# Mutating a minibinder against ZNRF1

The target is the E3 ubiquitin-protein ligase ZNRF1.

Target sequence: MLGRRNTNFMQLCISGFFILWQGIKCPVCSKFVPPDDVECHLVMCLTKPRIIYNEDVLVEDKGECVICLEELTQGDTIARLPCLCIYHKVCIDAWFKVNRSCPEHPLD

Starting binder sequence: QPNLSMKKFKILVQPLEERADPNSEYLKGLKSYYNMLRKMKKPSRDQLMMLLSIIIVVLEEVQENFIKSIRKEAKSGKKGKKKKGN

Here is the predicted structure of the unmutated complex.
């Protein structure tokens, strides 16, 4: 609850109400959504099927897992998504509980 | 199309109730406002838009808390992994 730690919930909702009339950045996929489409878009974002990935064991160190911000190290169990992004298997499985998109390629 | 709108809101609220902290003030506010509108025969467009803004605030809280939780567990697991795993 970073910037929202000090924000009154009612003020946050009221501010969001006025901004919503002009459209919003989707909190799930970060795509701009016009006001008439927001409800439908959120339904789609929260209910689409999980991405099927290939599980593998990493054979050499890679950079950072964007989900947990820890390194992808040789020997880690990883997921390779169709968009070619790589994450720790445990990280992407947990991510898919609340988000059905690739963290770096939303709506793909 | 008010009936279709409340149907979609049910689809949005249900997973938030399951995923949010049950003690969250944001979730409590969402449940209260949603239940008030659900009992109405014809909520106004402004009321439906307010419900949508509340859903967005709760959704942002859920996702932020979830990513913090993943990162906290990853750091704890890494400590245990270093102690044991290499």
């Amino acid at each position: 609850m970073l910037g929202r730690r000090n924000t009154n919930f009612m003020q946050l909702c009221i501010s969001g109400f006025f901004i919503l009339w002009q459209g919003i950045k989707c909190p799930v996929c970060s795509k701009f959504v016009p006001p008439d489409d927001v409800e439908c878009h959120l339904v789609m974002c929260l209910t689409k099927p999980r991405i099927i990935y290939n599980e593998d064991v990493l054979v050499e160190d890679k950079g950072e897992c964007v989900i947990c911000l820890e390194e992808l190290t040789q020997g880690d169990t990883i997921a390779r998504l169709p968009c070619l992004c790589i994450y720790h298997k445990v990280c992407i499985d947990a991510w898919f509980k609340v988000n059905r998109s690739c963290p770096e390629h939303p709506l793909d | 199309q008010p009936n279709l709108s409340m149907k979609k809101f049910k689809i949005l609220v249900q997973p938030l109730e399951e995923r949010a902290d049950p003690n969250s003030e944001y979730l409590k506010g969402l449940k209260s406002y949603y239940n008030m509108l659900r009992k109405m025969k014809k909520p106004s467009r402004d009321q439906l838009m307010m419900l949508l803004s509340i859903i967005i605030v709760v959704l942002e809280e859920v996702q932020e808390n979830f990513i913090k939780s993943i990162r906290k567990e990853a750091k704890s697991g890494k400590k245990g992994k270093k102690k044991k795993g290499n």

All structures and outcomes here are computed predictions, and none has been tested experimentally.

## Trial 1: Phe66→Ala

Problem: How would you characterise the binding outcome of Phe66→Ala in the starting binder?

Solution: Predicted binding improves greatly. On binder helix 3, Phe66 lies against target Ala94 and Val98, whereas alanine touches only Val98. Meanwhile, binder Val62 gains contact with target Val98, and binder Ile70 with target Trp95. Removing the bulky ring probably lets the helix settle closer. This variant becomes the baseline.

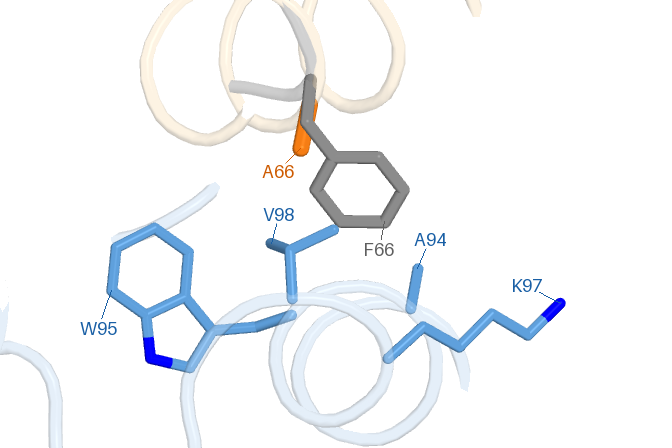
Phe66→Ala, with the old side chain gray, the new one orange, and target Ala94, Trp95, Lys97 and Val98 blue. The close-ups each come from a single predicted structure, whose polar contacts are dashed; the discussion ignores those that don't recur across predictions.

## Trial 2: Lys79→Glu

Problem: Say we engineer Lys79→Glu into the baseline. Gain, loss, or no real change in binding?

Solution: No real change is predicted. Lys79, late in helix 3, only grazes target Glu70, and glutamate finds no lasting partner. The charge reversal seems too peripheral to matter, and the baseline stays.

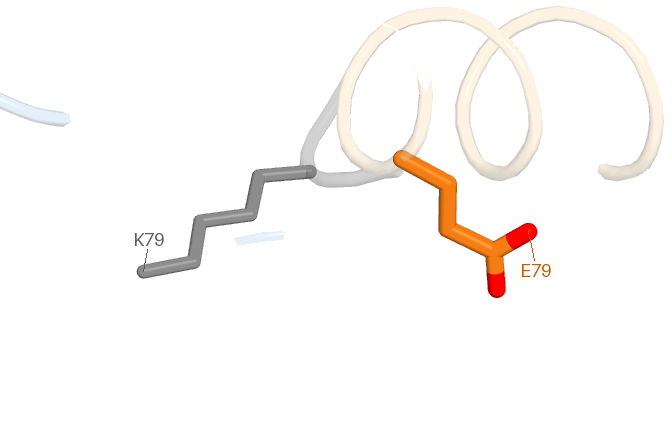
Lys79→Glu, with the old binder laid onto the new pose and no target residue near enough to draw.

## Trial 3: Gln1→Gly/Phe9→Met/Ile54→Met

Problem: Would dropping Gln1→Gly/Phe9→Met/Ile54→Met from the panel mean missing a better binder?

Solution: Yes, it is predicted to bind better. On helix 3, Met54 keeps isoleucine's contacts with target Phe9 and Cys13 and adds Met10, while binder Val58 now meets target Phe9. The longer, flexible side chain may suit this hydrophobic patch.

Binder Met9, on helix 1, loses a backbone hydrogen bond and most of its contact with target Glu39, and the terminal Gly1 brushes target Pro35 and Asp36. No mutation can be credited alone, and all three enter the baseline.

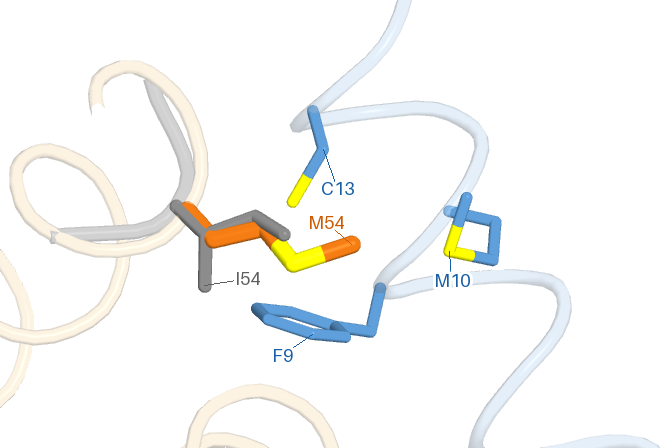
Ile54→Met beside target Phe9, Met10 and Cys13.

## Trial 4: Met9→Ser/Met49→Arg/Ile67→Ala

Problem: Does the Met9→Ser/Met49→Arg/Ile67→Ala variant enhance binding?

Solution: No, predicted binding falls far below the baseline. On helix 3, Met49 covers target Phe17, Leu20 and Trp21, but arginine retains only Phe17. Shortening binder Ile67 removes its contacts with target Ile67 and Trp95, and Ser9 gives up a faint touch on target Glu39. Uncovering hydrophobic surface in separate places is the likely cost.

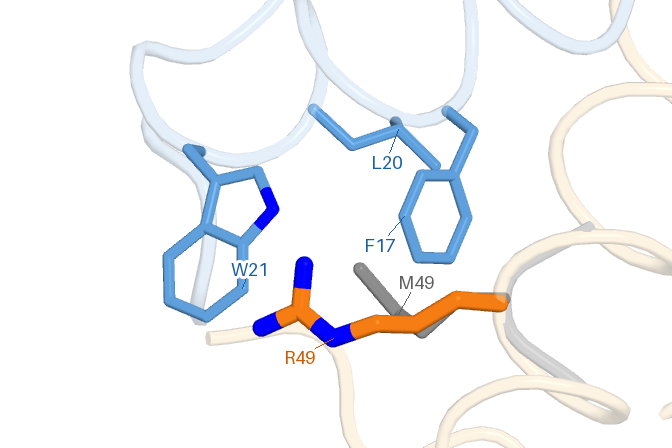
Met49→Arg beside target Phe17, Leu20 and Trp21.

## Trial 5: Leu30→Ile

Problem: What is the binding outcome of Leu30→Ile?

Solution: Predicted binding is impaired. Either side chain at this helix 2 position only skims target Phe9. Elsewhere, binder Tyr26 loses target Leu12 and binder Met54 loses target Met10, although binder Ile56 gains target Pro27. Isoleucine branches closer to the backbone, which may disturb how the binder's helices fit together.

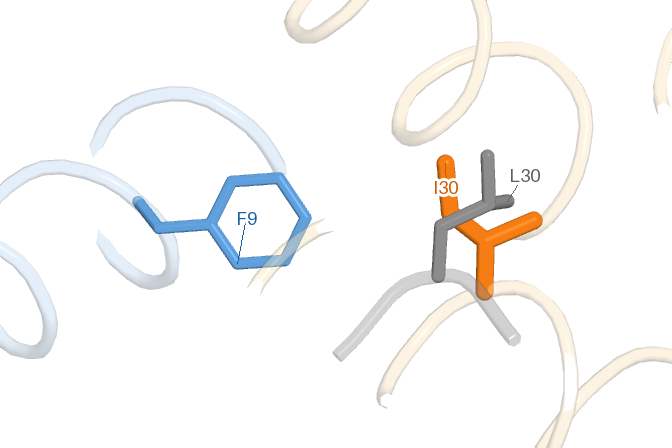
Leu30→Ile near target Phe9.

## Trial 6: Glu25→Arg/Val62→Phe/Gln63→Arg

Problem: Suppose we introduce Glu25→Arg/Val62→Phe/Gln63→Arg. Gain, loss, or no real change?

Solution: A loss of binding is predicted. On helix 3, Arg63 trades glutamine's contact with target Val98 for a hydrogen bond to target Ser30. Phe62 still meets target Val98, and binder position 25 stays marginal to target Asn6. Binder Leu59 also loses target Val28, so the larger residues may crowd this stretch.

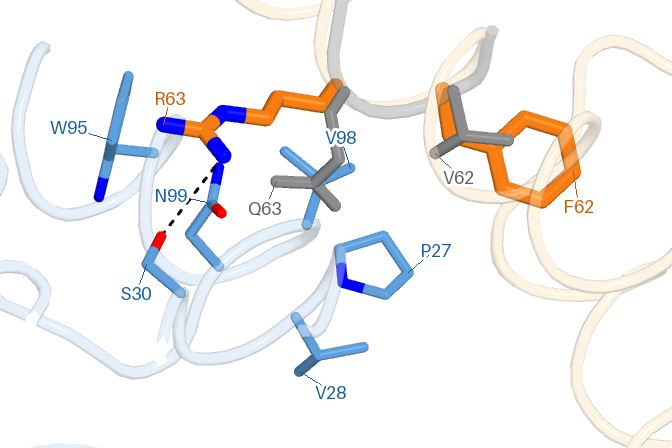
Gln63→Arg and Val62→Phe among target Pro27, Val28, Ser30, Trp95, Val98 and Asn99.

## Trial 7: Leu12→Pro/Leu52→Tyr/Val57→Arg

Problem: If we leave out Leu12→Pro/Leu52→Tyr/Val57→Arg, do we miss a better binder?

Solution: No, predicted binding declines sharply. On helix 3, Val57 nestles against target Phe9, Leu12 and Cys13, a nonpolar patch where arginine finds no stable hold. Tyr52 loses leucine's contact with target Leu20, and Pro12 exchanges target Leu42 for Leu46. Proline may also distort binder helix 1, so any of the three could contribute.

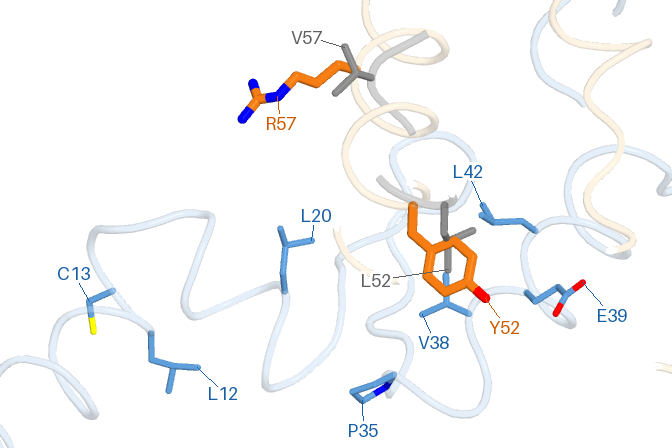
Leu52→Tyr and Val57→Arg with target Leu12, Cys13, Leu20, Val38 and Glu39.

## Trial 8: Met49→Glu/Ser53→Val/Lys78→Arg

Problem: Does Met49→Glu/Ser53→Val/Lys78→Arg strengthen binding?

Solution: No, predicted binding is about the same, so the baseline stays. All three lie on helix 3. Glu49 keeps target Phe17 and Leu20 but loses Trp21. Val53 replaces serine's hydrogen bonds to the target backbone with nonpolar contact across Cys13, Gly16, Phe17 and Leu20. Arg78 adds a salt bridge to target Glu70. Gains and losses may cancel.

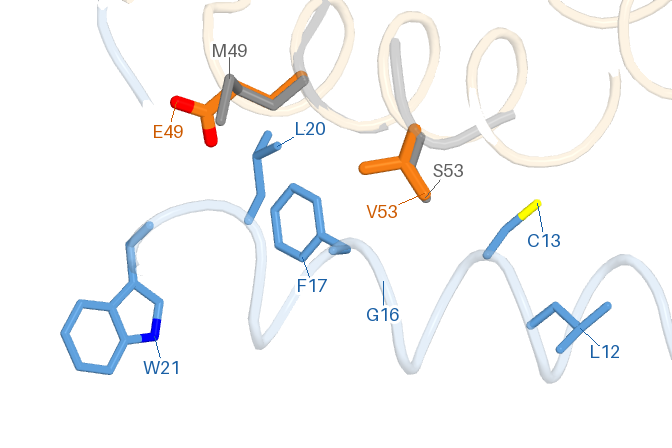
Ser53→Val and Met49→Glu with target Cys13, Gly16, Phe17, Leu20 and Trp21.

## Trial 9: Arg45→Glu/Lys75→Arg/Lys78→Val

Problem: How does binding respond to Arg45→Glu/Lys75→Arg/Lys78→Val?

Solution: Predicted binding is essentially unchanged. Glu45 loses arginine's faint contacts with target Trp21 and Asp36. Val78 lets go of target Glu70, which Arg75, like the lysine before it, hardly reaches. These charges toward the ends of helix 3 appear to contribute little, and the mutations are not kept.

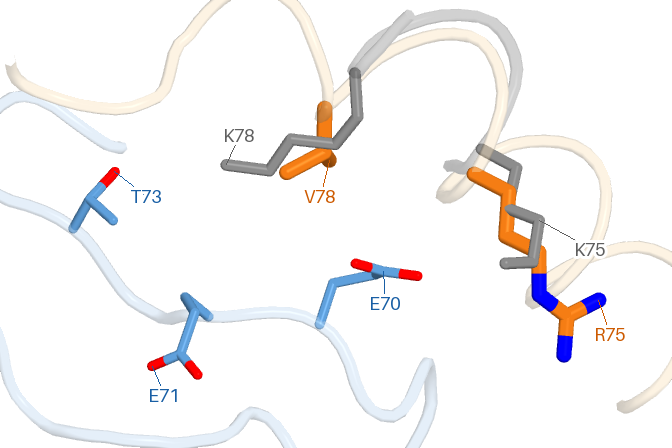
Lys78→Val and Lys75→Arg near target Glu70, Glu71 and Thr73.

## Trial 10: Met50→Arg

Problem: Say we build Met50→Arg into the binder. Gain, loss, or no real change?

Solution: The prediction is a loss. Met50 on helix 3 rests on target Cys13, Ile14 and Phe17, and arginine holds none of them. Nearby, binder Ser53 loses its hydrogen bond to the backbone of target Cys13, and binder Asp46 parts from target Phe17. A charged group seems poorly suited to this hydrophobic surface.

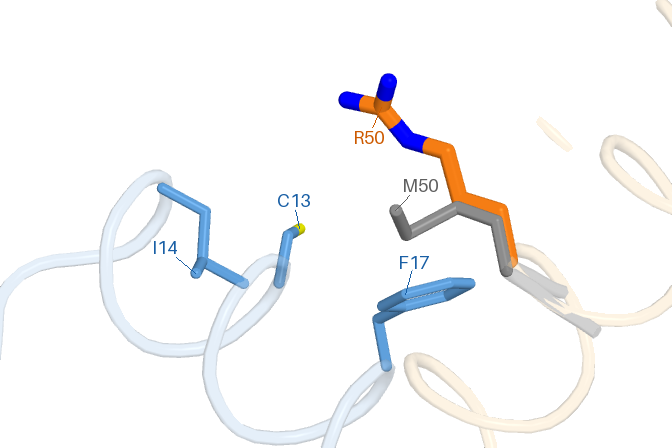
Met50→Arg beside target Cys13, Ile14 and Phe17.

## Trial 11: Pro2→His

Problem: Would skipping Pro2→His mean overlooking a better binder?

Solution: No, it is predicted to bind about as well as the baseline, which stays. Both residues touch target Asp36 from the binder's opening loop. Binder Lys8 gains a salt bridge to target Glu39, with no evident benefit.

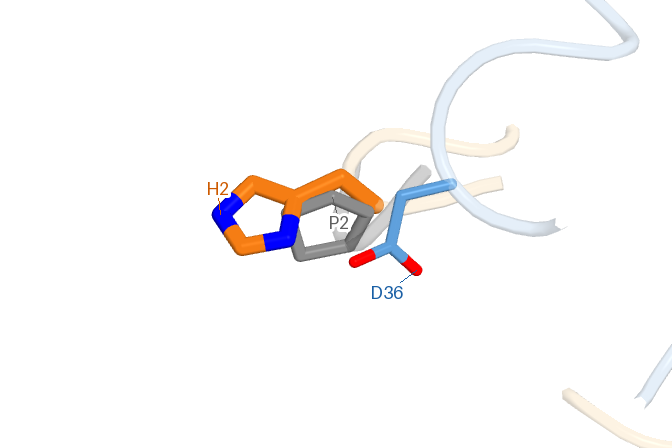
Pro2→His beside target Asp36.

## Trial 12: Ala66→Tyr

Problem: Does the Ala66→Tyr variant enhance binding?

Solution: No, it reduces predicted binding. Tyrosine reaches target Lys97 as well as Val98, but binder Ile56, Leu59 and Val62 lose target Ile24, Val28 and Val98, respectively. Like the original phenylalanine, it probably props helix 3 away from the target, gaining local contact at its neighbours' expense.

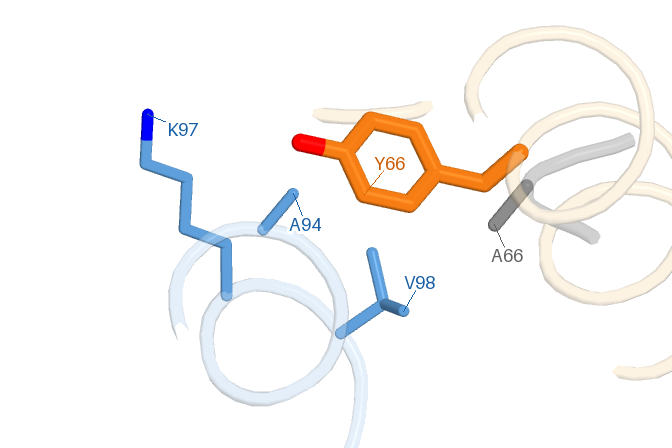
Ala66→Tyr beside target Ala94, Lys97 and Val98.

## Trial 13: Gly29→Ala

Problem: How would you describe the effect of Gly29→Ala on binding?

Solution: Modelled binding is about the same. The added methyl group on helix 2 makes fuller contact with target Phe9, yet this seems too little to matter. Some distant hydrogen bonds also rearrange, and the baseline keeps glycine.

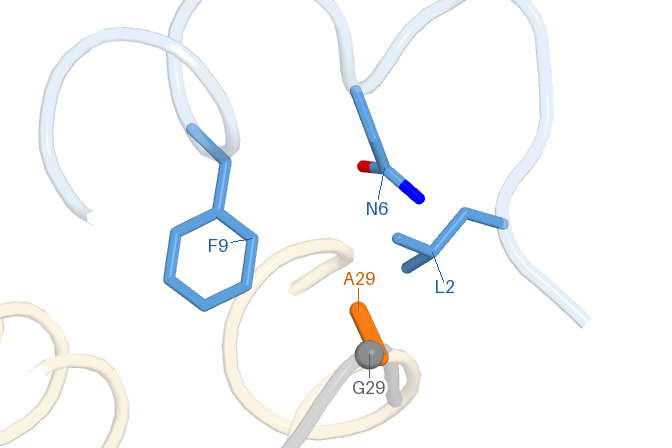
Gly29→Ala near target Leu2, Asn6 and Phe9.

## Trial 14: Ser5→Tyr/Tyr26→Ile/Val57→Ser

Problem: Suppose we make Ser5→Tyr/Tyr26→Ile/Val57→Ser. Gain, loss, or no real change?

Solution: A large loss is predicted. Of valine's contacts with target Phe9, Leu12 and Cys13, the polar Ser57 keeps only a trace at Leu12. Ile26 on helix 2 also loses target Phe9. In the opening loop, Tyr5 leans on target Glu39 in place of a backbone hydrogen bond. Uncovering the patch around target Phe9 is a plausible cause, as in trial 7, though neither trial isolates binder position 57.

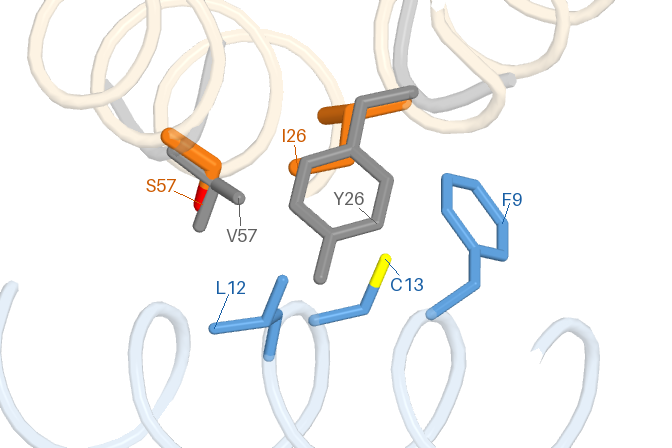
Val57→Ser and Tyr26→Ile with target Phe9, Leu12 and Cys13.

## Trial 15: Ser53→Ala/Ala74→Lys/Gly80→Lys

Problem: Would a panel without Ser53→Ala/Ala74→Lys/Gly80→Lys miss a better binder?

Solution: No, predicted binding is similar, and the baseline stays. Along helix 3, Ala53 sits against target Gly16 and Phe17, Lys74 extends beyond target Cys68 to His88 and Cys91, and position 80 remains out of contact. As in trial 8, serine's hydrogen bonds appear replaceable by a small nonpolar side chain.

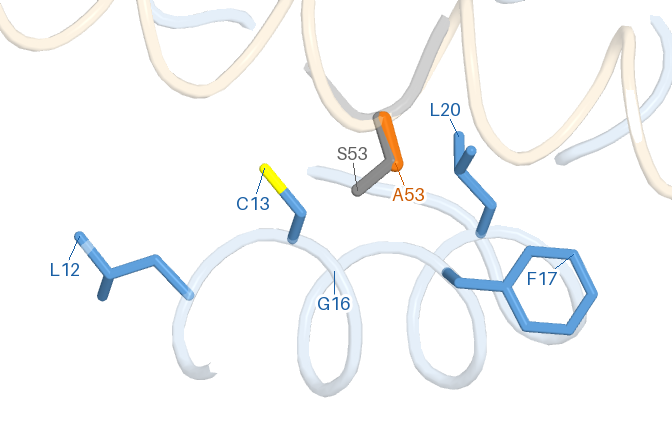
Ser53→Ala with target Leu12, Cys13, Gly16, Phe17 and Leu20.

## Trial 16: Leu59→Phe

Problem: Does Leu59→Phe improve binding to the target?

Solution: No, predicted binding weakens. Both side chains meet target Pro27, Val28 and Leu46, so the direct contacts do not explain the result. Further along helix 3, Gln63 shifts from target Val98 to Trp95, and Ile70 loses target Trp95. Accommodating the ring may nudge the helix.

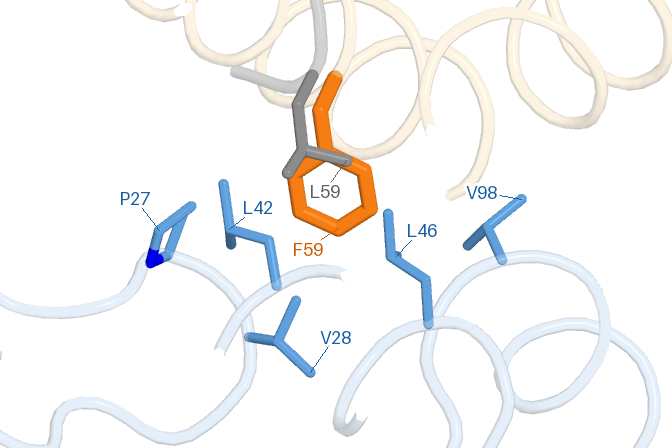
Leu59→Phe among target Pro27, Val28, Leu42, Leu46 and Val98.

## Trial 17: Glu25→Pro/Ile56→Val/Leu59→Ala

Problem: What binding outcome follows from Glu25→Pro/Ile56→Val/Leu59→Ala?

Solution: Predicted binding is roughly unchanged. On helix 3, Val56 keeps target Ile24 and gains Pro27 but loses Leu20 and Leu42, while Ala59 retains only target Pro27. Pro25 on helix 2 drops a faint contact with target Asn6. New contacts, such as binder Leu16 with target Leu46, may compensate. The baseline stays.

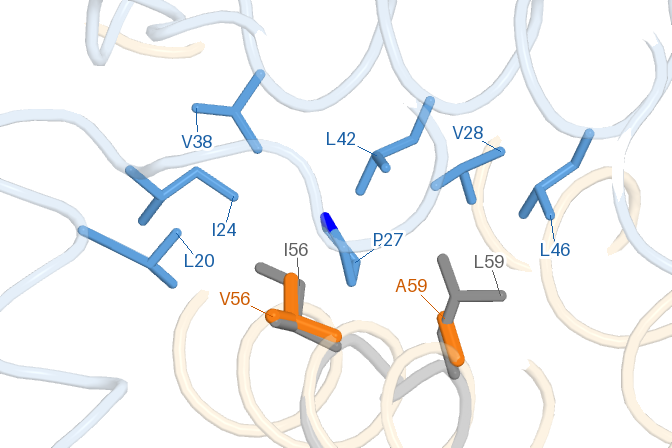
Ile56→Val and Leu59→Ala with target Leu20, Ile24, Pro27, Val28, Leu42 and Leu46.

## Trial 18: Glu25→Tyr/Ile70→Met/Arg71→Leu

Problem: Say we engineer in Glu25→Tyr/Ile70→Met/Arg71→Leu. Gain, loss, or no real change?

Solution: Computed binding shows a loss. On helix 3, Arg71 hydrogen-bonds to the backbone of target Val66 and Ile67 and lies along Cys68 and Leu69. Leucine, whose side chain cannot donate hydrogen bonds, disengages. Met70 keeps target Ala94 and Trp95 but loses Ile67 and Cys91, and Tyr25 has no lasting partner. A looser hold on the target loop is the likely cause.

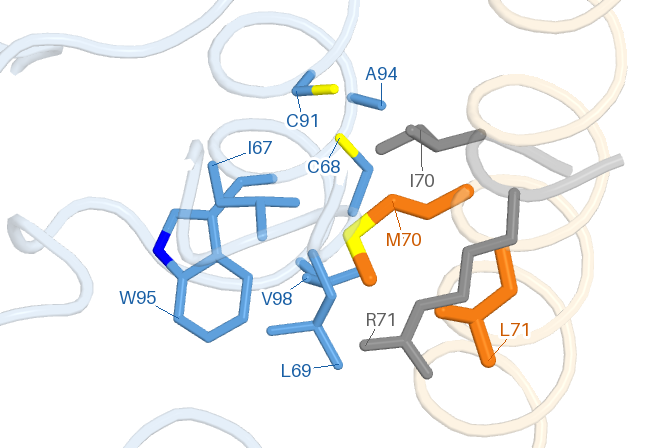
Ile70→Met and Arg71→Leu with target Ile67, Cys68, Leu69, Cys91, Ala94 and Trp95.

## Trial 19: Ile56→Val/Leu59→Ala/Ala66→Val

Problem: Would omitting Ile56→Val/Leu59→Ala/Ala66→Val cost us a better binder?

Solution: No, predicted binding declines. Binder Val56 and Ala59 make the same reduced contacts as in trial 17, and Val66 touches target Val98 just as alanine does. The comparison suggests that even valine is too bulky at position 66, or less suited to the helix, although trial 17 also differs by Glu25→Pro.

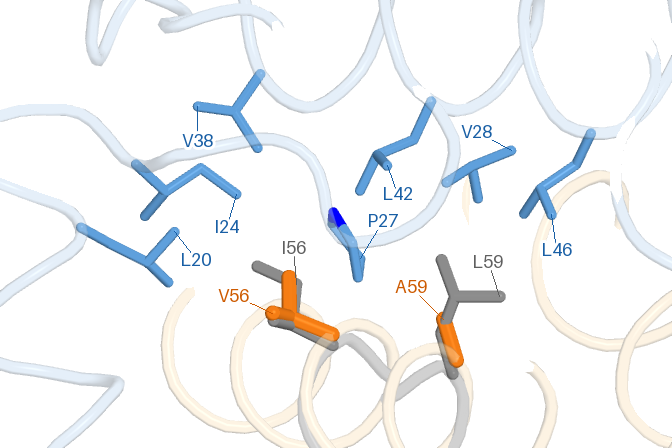
Ile56→Val and Leu59→Ala near target Leu20, Ile24, Pro27, Val28, Leu42 and Leu46.

## What ZNRF1 wants from a binder

The best design is the trial 3 variant, carrying Gln1→Gly/Phe9→Met/Ile54→Met/Phe66→Ala. It is predicted to bind far better than the start, and its interface is modelled with confidence.

Final binder sequence: GPNLSMKKMKILVQPLEERADPNSEYLKGLKSYYNMLRKMKKPSRDQLMMLLSMIIVVLEEVQENAIKSIRKEAKSGKKGKKKKGN

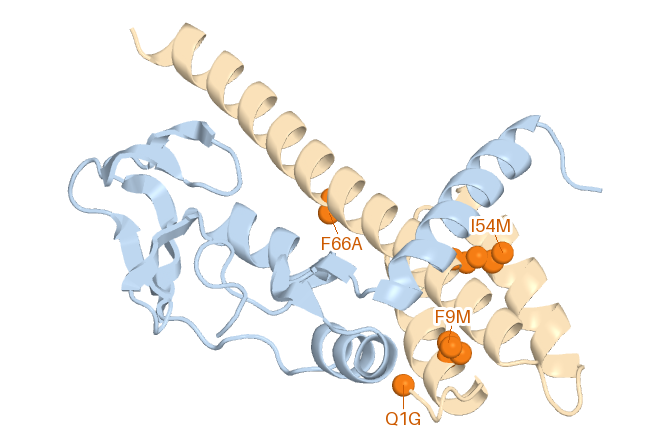
The final complex, with the target pale blue, the binder pale orange and side chains that differ from the start as orange spheres.

The predictions favor a largely hydrophobic face on binder helix 3, supported by Leu12 on helix 1 and Tyr26 on helix 2. Binder Met49, Met50, Leu52, Met54 and Val57 cover the target helix from Phe9 to Trp21. Arginine is disfavored at position 50, and variants with arginine or serine at 57 fare much worse, though these carry other mutations too. Position 53 appears to accept serine, alanine or valine.

Further along the binder, the clearest preference is for alanine at 66, opposite target Val98, where aromatic rings are best avoided. Leucine is favored over phenylalanine at 59 and, on helix 2, over isoleucine at 30. The predictions also favor keeping the hydrophobic Ile67 and Ile70 against target Trp95, together with Arg71 as a hydrogen-bond donor to the target loop. Charge changes at binder positions 45 and 78 to 80 make little predicted difference.